Interviewer: The target is an IrrE N-terminal-like domain-containing protein from Ruminococcus gnavus: MEEKEQVEKLVEFAREVSKFLHITTPSIRYKEHGGYGSSWYDPETDTVYIGVEARTRDAYYDIAHEVRHKWQWVTDSDFYYSKYKEVGIVSLEEYRSQISEIDADAFAVLMTAIYLNEVVKLNGYSNKEKENIIRRAMKIAKEYNIKFPFEDYCGMMKITL

The starting design is an 82-residue minibinder: MSDELLDRFLRYYASFRPDADPVDVVAVAQLPSGAVVAQLADGTAVYVDDDILIEMDPDVVDLFPEIRAALDEYLRSDRRRR

Predicted complex (target, then binder):
């Protein structure tokens, strides 16, 4: 199987996701050691950081997640970030319950399906966290007229909404 | 000697990093796509074109064999001129 070079495929995806959101493509920095929460978006430098550990989770998903954070900052930072708390300040459960994180995960699920034809199972998330993400993804899909097989997806995930 | 590719790299890099200290470039190459790649003296590798900048920490660049190969080809060509 022949594939494009990995860098070229990541660049194409970042451009497509940014174009979908009508924003400029942020810079990307691949970091040697990411640690806990290894990917993030820095609005001051307009840069998406991708940690080495994130490469085992699919760099494409992380790119879509962090580019959605750029969109959040550009569109309505007060709504998404005025009460935002870092994972070090709150529990992982509380961190994942914040609308900015739910929204970014939901968007990443949709972008991975649309542009890569890949299904994200959200391994490691609780059923409540998956439900929150799926409900948000339904709202995003309606907003952008995205066709996504939510019934089949919920069945695969063993989630009843 | 043509420094066109190096000049293009420096112009693109500065557009994304206007406040950065001057960089010392040890190798520069162009990928088939037309994007420019460079190896900086501190070990950072950079992929850049007119609308995106990607930086890679030294240990990370080895995970991108297409970039490694392009930079190695430049370095081989440069040694032949010595």
């Amino acid at each position: 199987m022949e594939e494009k070079e990995q860098v070229e495929k990541l660049v194409e995806f970042a451009r497509e996701v940014s174009k979908f959101l009508h924003i400029t493509t942020p810079s990307i920095r691949y970091k040697e050691h990411g640690g806990y929460g290894s990917s993030w978006y820095d609005p001051e430098t307009d840069t998406v950081y991708i940690g080495v550990e994130a490469r085992t989770r699919d760099a494409y998903y992380d790119i879509a997640h962090e580019v959605r954070h750029k969109w959040q900052w550009v569109t309505d930072s007060d709504f998404y970030y005025s009460k935002y708390k870092e994972v070090g300040i709150v529990s992982l459960e509380e961190y994942r319950s914040q609308i900015s994180e739910i929204d970014a995960d939901a968007f990443a699920v949709l972008m991975t399906a649309i542009y890569l034809n890949e299904v994200v199972k959200l391994n490691g998330y609780s059923n409540k966290e998956k439900e929150n993400i799926i409900r948000r993804a339904m709202k995003i899909a309606k907003e952008y007229n995205i066709k996504f097989p939510f019934e089949d997806y919920c069945g695969m995930m063993k989630i009843t909404l | 000697m043509s420094d066109e590719l190096l000049d293009r790299f420096l112009r693109y890099y500065a557009s994304f990093r206007p406040d950065a200290d001057p960089v010392d470039v040890v190798a520069v190459a162009q990928l088939p796509s037309g994007a420019v790649v460079a190896q900086l003296a501190d070990g950072t590798a950079v992929y850049v074109d007119d609308d995106i900048l990607i930086e890679m920490d030294p240990d990370v660049v080895d995970l991108f064999p297409e970039i490694r190969a392009a930079l190695d080809e430049y370095l081989r060509s440069d040694r032949r001129r010595r």

Where do they meet?

Designer: The binder's fourth strand pairs with the target's strand at I28 and Y30. Neighbouring binder residues cover the target helix carrying V7, V11 and R15, and reach toward target E32 and R55. Every structure and outcome here is predicted, and none is measured.

Interviewer: With the substitution D51→S, would you expect a stronger or weaker binder?

Designer: Stronger, by prediction. This binder loop residue trades a salt bridge with target R15 for a hydrogen bond, while binder Y47 loses its hydrogen bond to target E8. Those contacts don't explain the gain. The variant becomes the incumbent, the best design so far and the base for further substitutions.

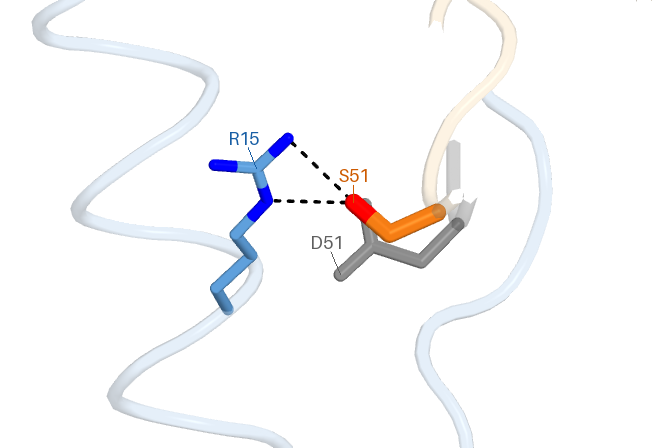
D51→S beside target R15, with the old side chain gray, the new one orange and target residues blue. Dashes in these pictures mark polar contacts in a single prediction; the text counts only contacts that most of the models share.

Interviewer: Could L53→F/D59→Y boost affinity?

Designer: No, predicted binding falls. Binder position 53 keeps its backbone bond to target I28 but loses contact with S27. Tyrosine at 59 removes a negative charge near target E32, yet hardly reaches that residue, and binder V60 slips off target Y30. The lost packing may outweigh any relief from repulsion.

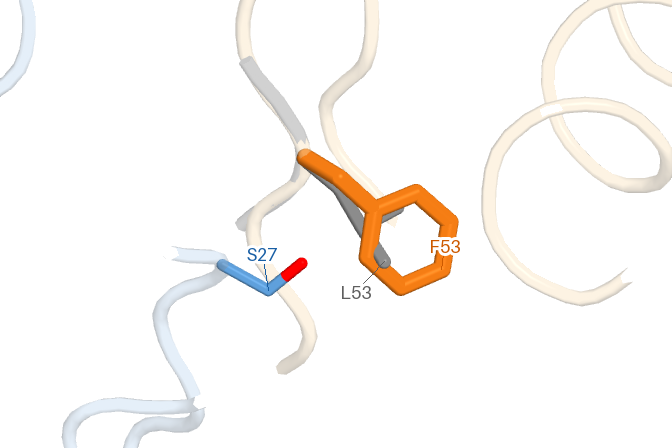
L53→F beside target S27.

Interviewer: Say whether D57→W/L63→F hurts or helps.

Designer: It hurts badly, with no reliable complex predicted. Binder D57 forms salt bridges with target R29 and K31 and bonds to the backbone of Y30 and E32, while binder L63 rests against target A54. Tryptophan cannot supply those salt bridges, though either bulky replacement could be responsible.

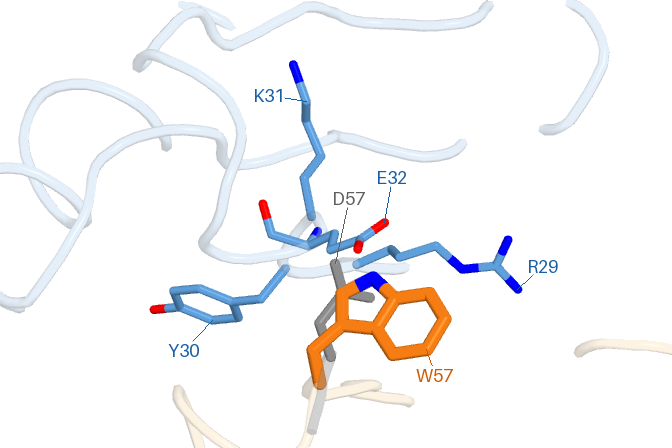
D57→W with target R29, Y30, K31 and E32.

Interviewer: In what direction, if any, would D49→A/V60→F move binding?

Designer: Sharply upward in the predictions, making this the incumbent. Valine in the binder's second helix touches only target Y30 and E32; phenylalanine also reaches K31, G51, V52, A54 and R55. Alanine gives up a salt bridge with target R15, and binder S51 loses its bond there, but the backbone of binder D50 picks one up. Binder S33 and Y47 gain contacts with target E8. The ring filling a broad hollow is the likely benefit, although the substitutions aren't separated.

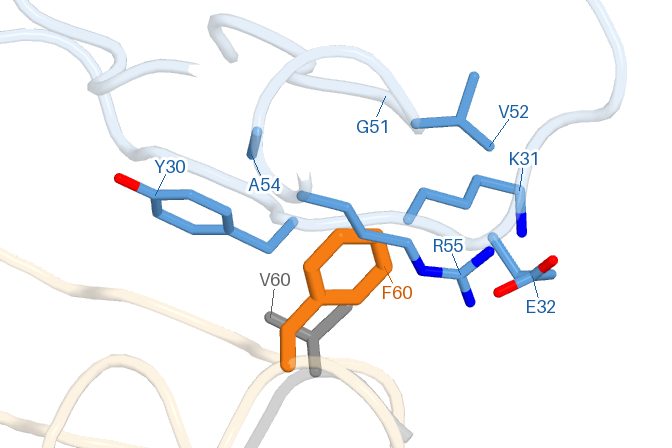
V60→F among target Y30, K31, E32, G51, V52, A54 and R55.

Interviewer: True or false: L53→A strengthens binding.

Designer: False; modelled binding weakens. The backbone bond to target I28 survives, though binder E66 loses one to the backbone of target Q6. Local contacts don't account for the decline. Alanine favors strands less than leucine does, which might loosen the binder's edge.

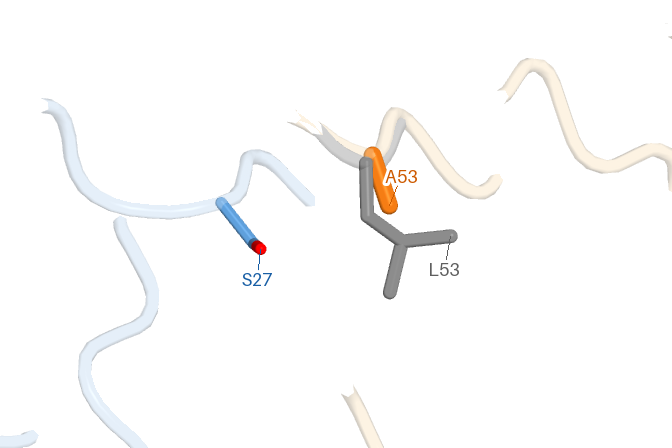
L53→A beside target S27.

Interviewer: Would E55→V/I67→A give a stronger or weaker binder?

Designer: Much weaker, in a prediction that finds no dependable placement. Binder E55 pairs through its backbone with target I28 and Y30 and makes a salt bridge with R29; binder I67 touches target V7. Valine removes the charge and alanine trims the hydrophobic surface, so both ends of the interface may suffer.

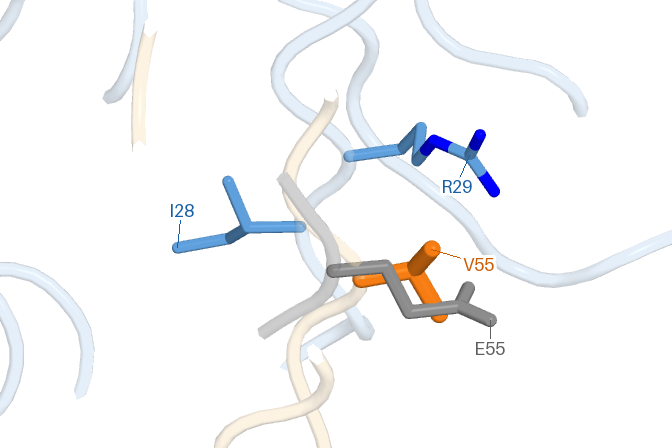
E55→V laid onto the incumbent's pose, with target I28 and R29.

Interviewer: Could F16→Y/E66→G improve affinity?

Designer: No, it is predicted to reduce binding. Either ring at binder position 16 only grazes target S27. E66, in the binder's third helix, lies against target V7 and hydrogen-bonds to the backbone of Q6 and V7, whereas glycine just brushes E5. Losing those bonds at the start of the target helix is the plausible cause.

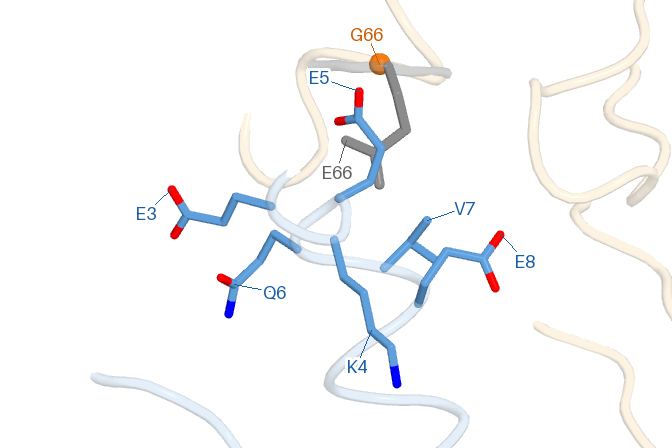
E66→G beside target residues E3 through E8.

Interviewer: Does E55→A/D57→E help or hurt?

Designer: It hurts greatly, leaving the predicted arrangement uncertain. Both original binder residues form salt bridges with target R29. Alanine cannot, and glutamate keeps the charge at 57 but adds length, perhaps too much for a loop that bonds to the target's backbone. Their shares of the loss are unknown.

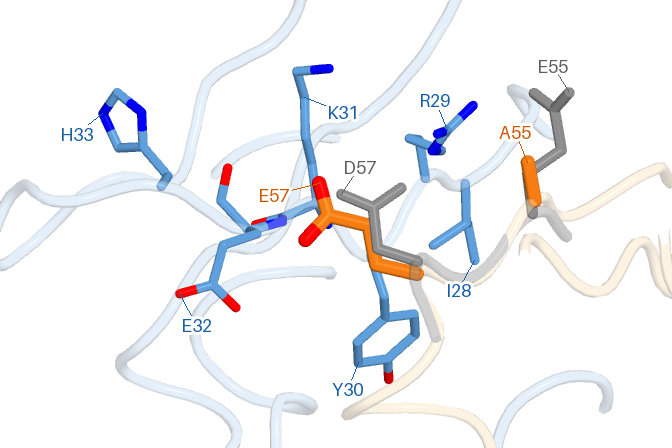
E55→A/D57→E laid onto the incumbent's pose, with target residues I28 through H33.

Interviewer: Which way, if any, would F60→D/E66→R move binding?

Designer: Steeply downward, and no trustworthy complex is predicted. Aspartate replaces the binder ring between target Y30, V52 and A54 with a small charged group. Arginine cannot accept the hydrogen bonds that binder E66 makes with the target's backbone. Either could be damaging.

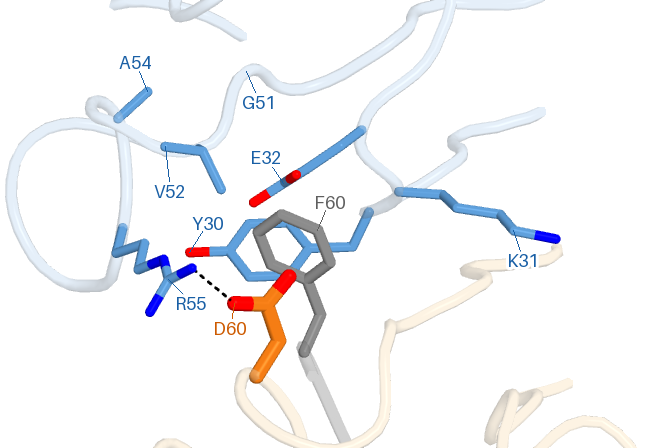
F60→D among target Y30, E32, V52, A54 and R55.

Interviewer: True or false: L53→F/E66→M makes binding tighter.

Designer: False; computed binding is far weaker. Binder F53 keeps the strand pairing and touches target S27. Methionine at 66 meets target E3, abandoning V7 and both backbone bonds. That suggests the site prefers a good hydrogen-bond acceptor, though the earlier variant carrying F53 also fares poorly.

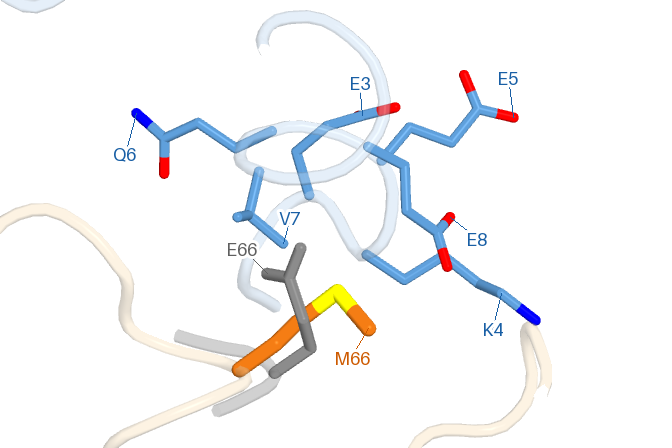
E66→M beside target residues E3 through E8.

Interviewer: With F64→D, is the binder stronger or weaker?

Designer: Far weaker by prediction, with no convincing bound arrangement. Binder F64 reaches from a loop to target Q6, V7, L10 and Y30. Burying aspartate on that largely hydrophobic patch would probably cost both packing and hydration. As a lone substitution, it ties the loss to this position.

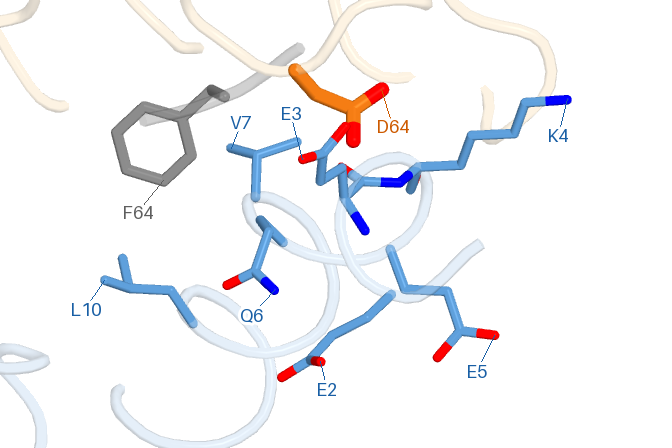
F64→D laid onto the incumbent's pose, near target Q6, V7 and L10.

Interviewer: Could I52→M/E66→D raise affinity?

Designer: No, predicted binding stays about level, and the incumbent stays too. Methionine keeps binder I52's contacts with target V11 and T25 and adds I28. Aspartate at 66 touches target Q6 and retains the bond to V7's backbone. Each preserves the original chemistry, which may explain the tolerance.

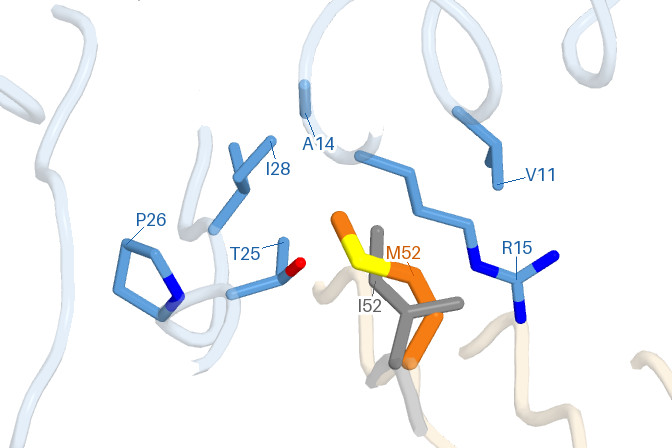
I52→M with target V11, A14, R15, T25, P26 and I28.

Interviewer: Say whether F60→I/E66→Q helps or hurts.

Designer: It hurts severely, and the modelled placement becomes unreliable. Isoleucine is hydrophobic but lacks the reach of binder F60 across target Y30, V52 and R55. Glutamine can accept hydrogen bonds but lacks E66's negative charge, which generally suits the start of a helix. Shape, charge or both may matter.

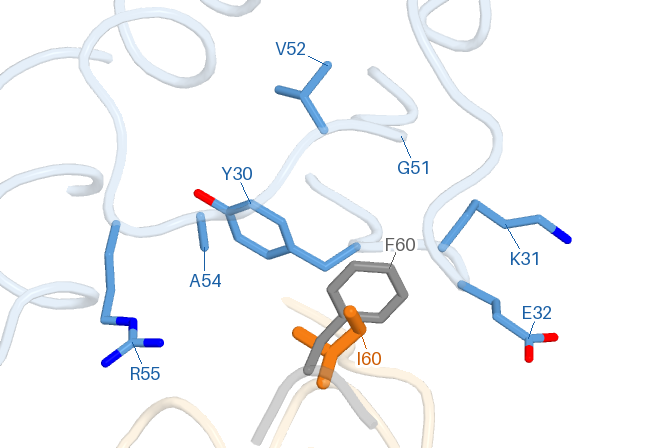
F60→I among target Y30, E32, V52, A54 and R55.

Interviewer: In what direction would L53→I/F60→D take binding, if any?

Designer: Far downward, with no credible docking predicted. Binder L53 bonds to target I28 through its backbone, something isoleucine should also manage. Suspicion therefore falls on losing binder F60, this time with E66 intact, although the pairing prevents certainty.

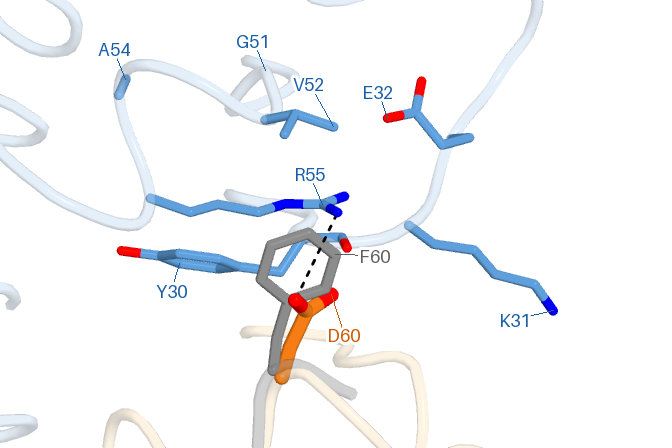
F60→D with target Y30, K31, E32, G51, V52, A54 and R55.

Interviewer: True or false: P65→I/E66→S strengthens binding.

Designer: False; predicted binding drops steeply, and the complex is poorly defined. Binder P65 scarcely meets target Q6, but proline may help shape the start of the binder's third helix. Serine is neutral and may be too short to reproduce E66's bonds to the backbone of target Q6 and V7.

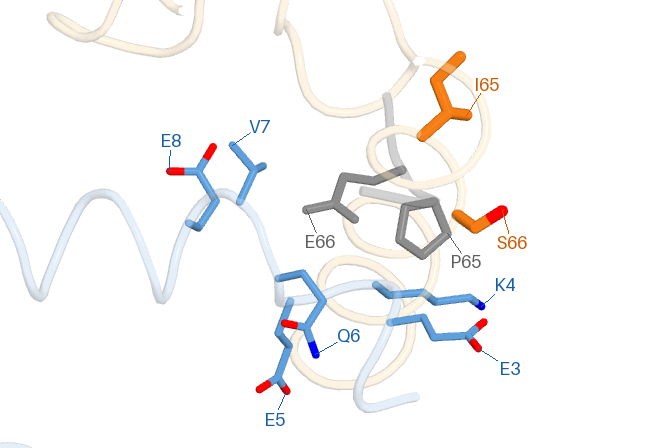
P65→I/E66→S laid onto the incumbent's pose, beside target residues E3 through E8.

Interviewer: Would S33→R make a stronger or weaker binder?

Designer: Neither; predicted binding is comparable, so it isn't kept. In this binder loop, arginine still touches target E8 but loses serine's hydrogen bond and puts a positive charge near target K4. No salt bridge appears, and the position seems forgiving.

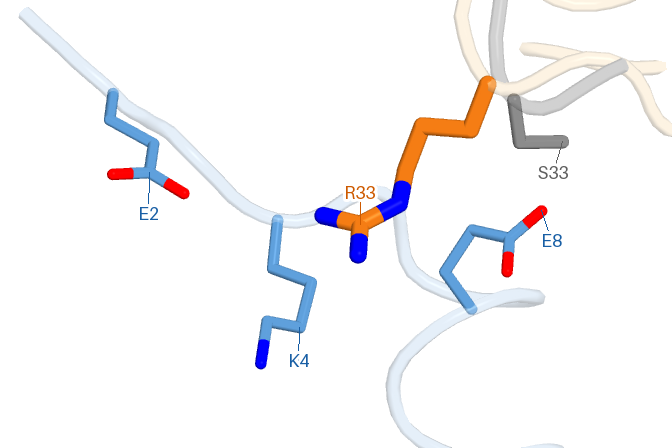
S33→R with target E2, K4 and E8.

Interviewer: Could I52→K boost affinity?

Designer: No, a large loss is predicted, and the binder shifts. Lysine still touches target V11 but leaves T25 for R15. Binder S33 and Y47 lose contacts with target E8, and binder D50 loses its bond to R15. Given the tolerated methionine, the likely trouble is positive charge on a hydrophobic patch beside an arginine.

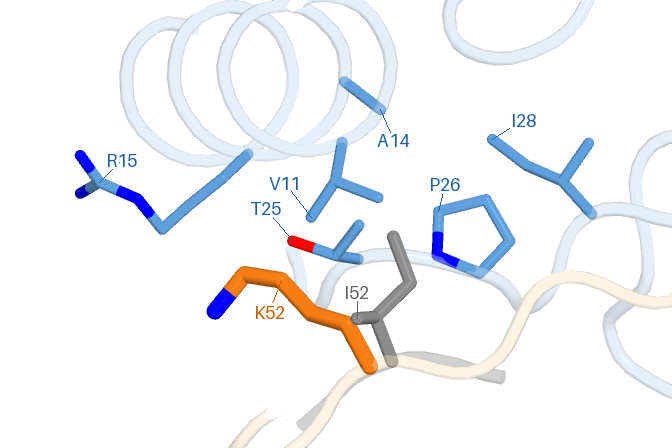
I52→K with target V11, A14, R15, T25, P26 and I28.

Interviewer: Does S51→D/M56→L hurt or help?

Designer: It helps in the predictions and becomes the incumbent. Binder S51 now only skims target R15 and T25, while aspartate restores the salt bridge with R15. Leucine keeps methionine's contact with target Y30. Binder R17 gains a hydrogen bond to target T47, and binder D50 loses its bond to R15. Aspartate may be more useful now that neighbouring D49 is gone, but leucine could equally be responsible.

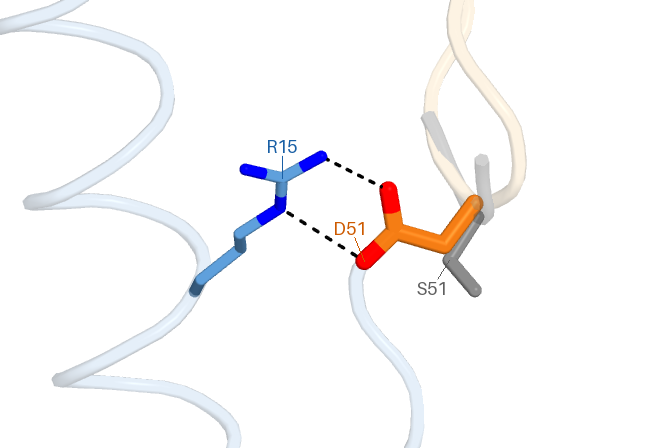
S51→D beside target R15.

Interviewer: Which design comes out best overall?

Designer: That last variant, with this sequence: MSDELLDRFLRYYASFRPDADPVDVVAVAQLPSGAVVAQLADGTAVYVADDILIELDPDFVDLFPEIRAALDEYLRSDRRRR

It carries D49→A/M56→L/V60→F, position 51 having returned to aspartate. Its modelled interface is confident, and its predicted binding is far better than the starting design's.

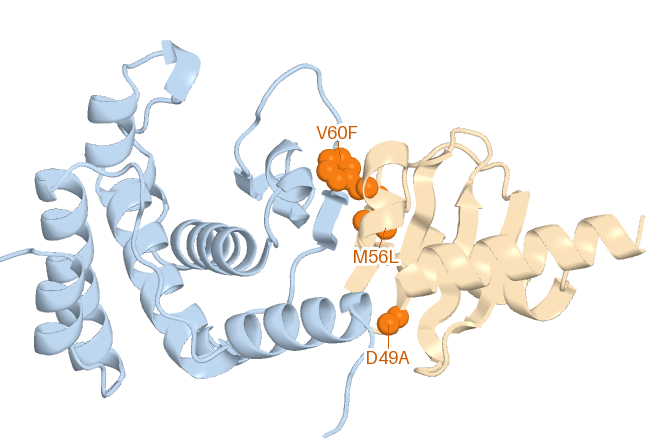
The final complex, with the target pale blue, the binder pale orange and side chains that differ from the start as orange spheres.

Interviewer: What does this target want from a binder?

Designer: The predictions favor a strand paired with target I28 and Y30, flanked by hydrophobic anchors. Binder F64 covers target V7, L10 and Y30, and binder F60 spans the hollow from Y30 to R55. Position 52 suits isoleucine or apparently methionine against target V11, and leucine does better than alanine at 53.

They also favor well-placed acids: binder E55 and D57 at target R29, and glutamate or aspartate at 66 against the start of the target's first helix. That evidence comes from paired substitutions, as does the case for F60. Near target R15, the best design has aspartate at 51 and alanine at 49, while binder position 33 has some latitude.

The predictions argue against aspartate at 64, lysine at 52, shrinking the ring at 60, and stripping the acids that meet the target's strand and helix tip.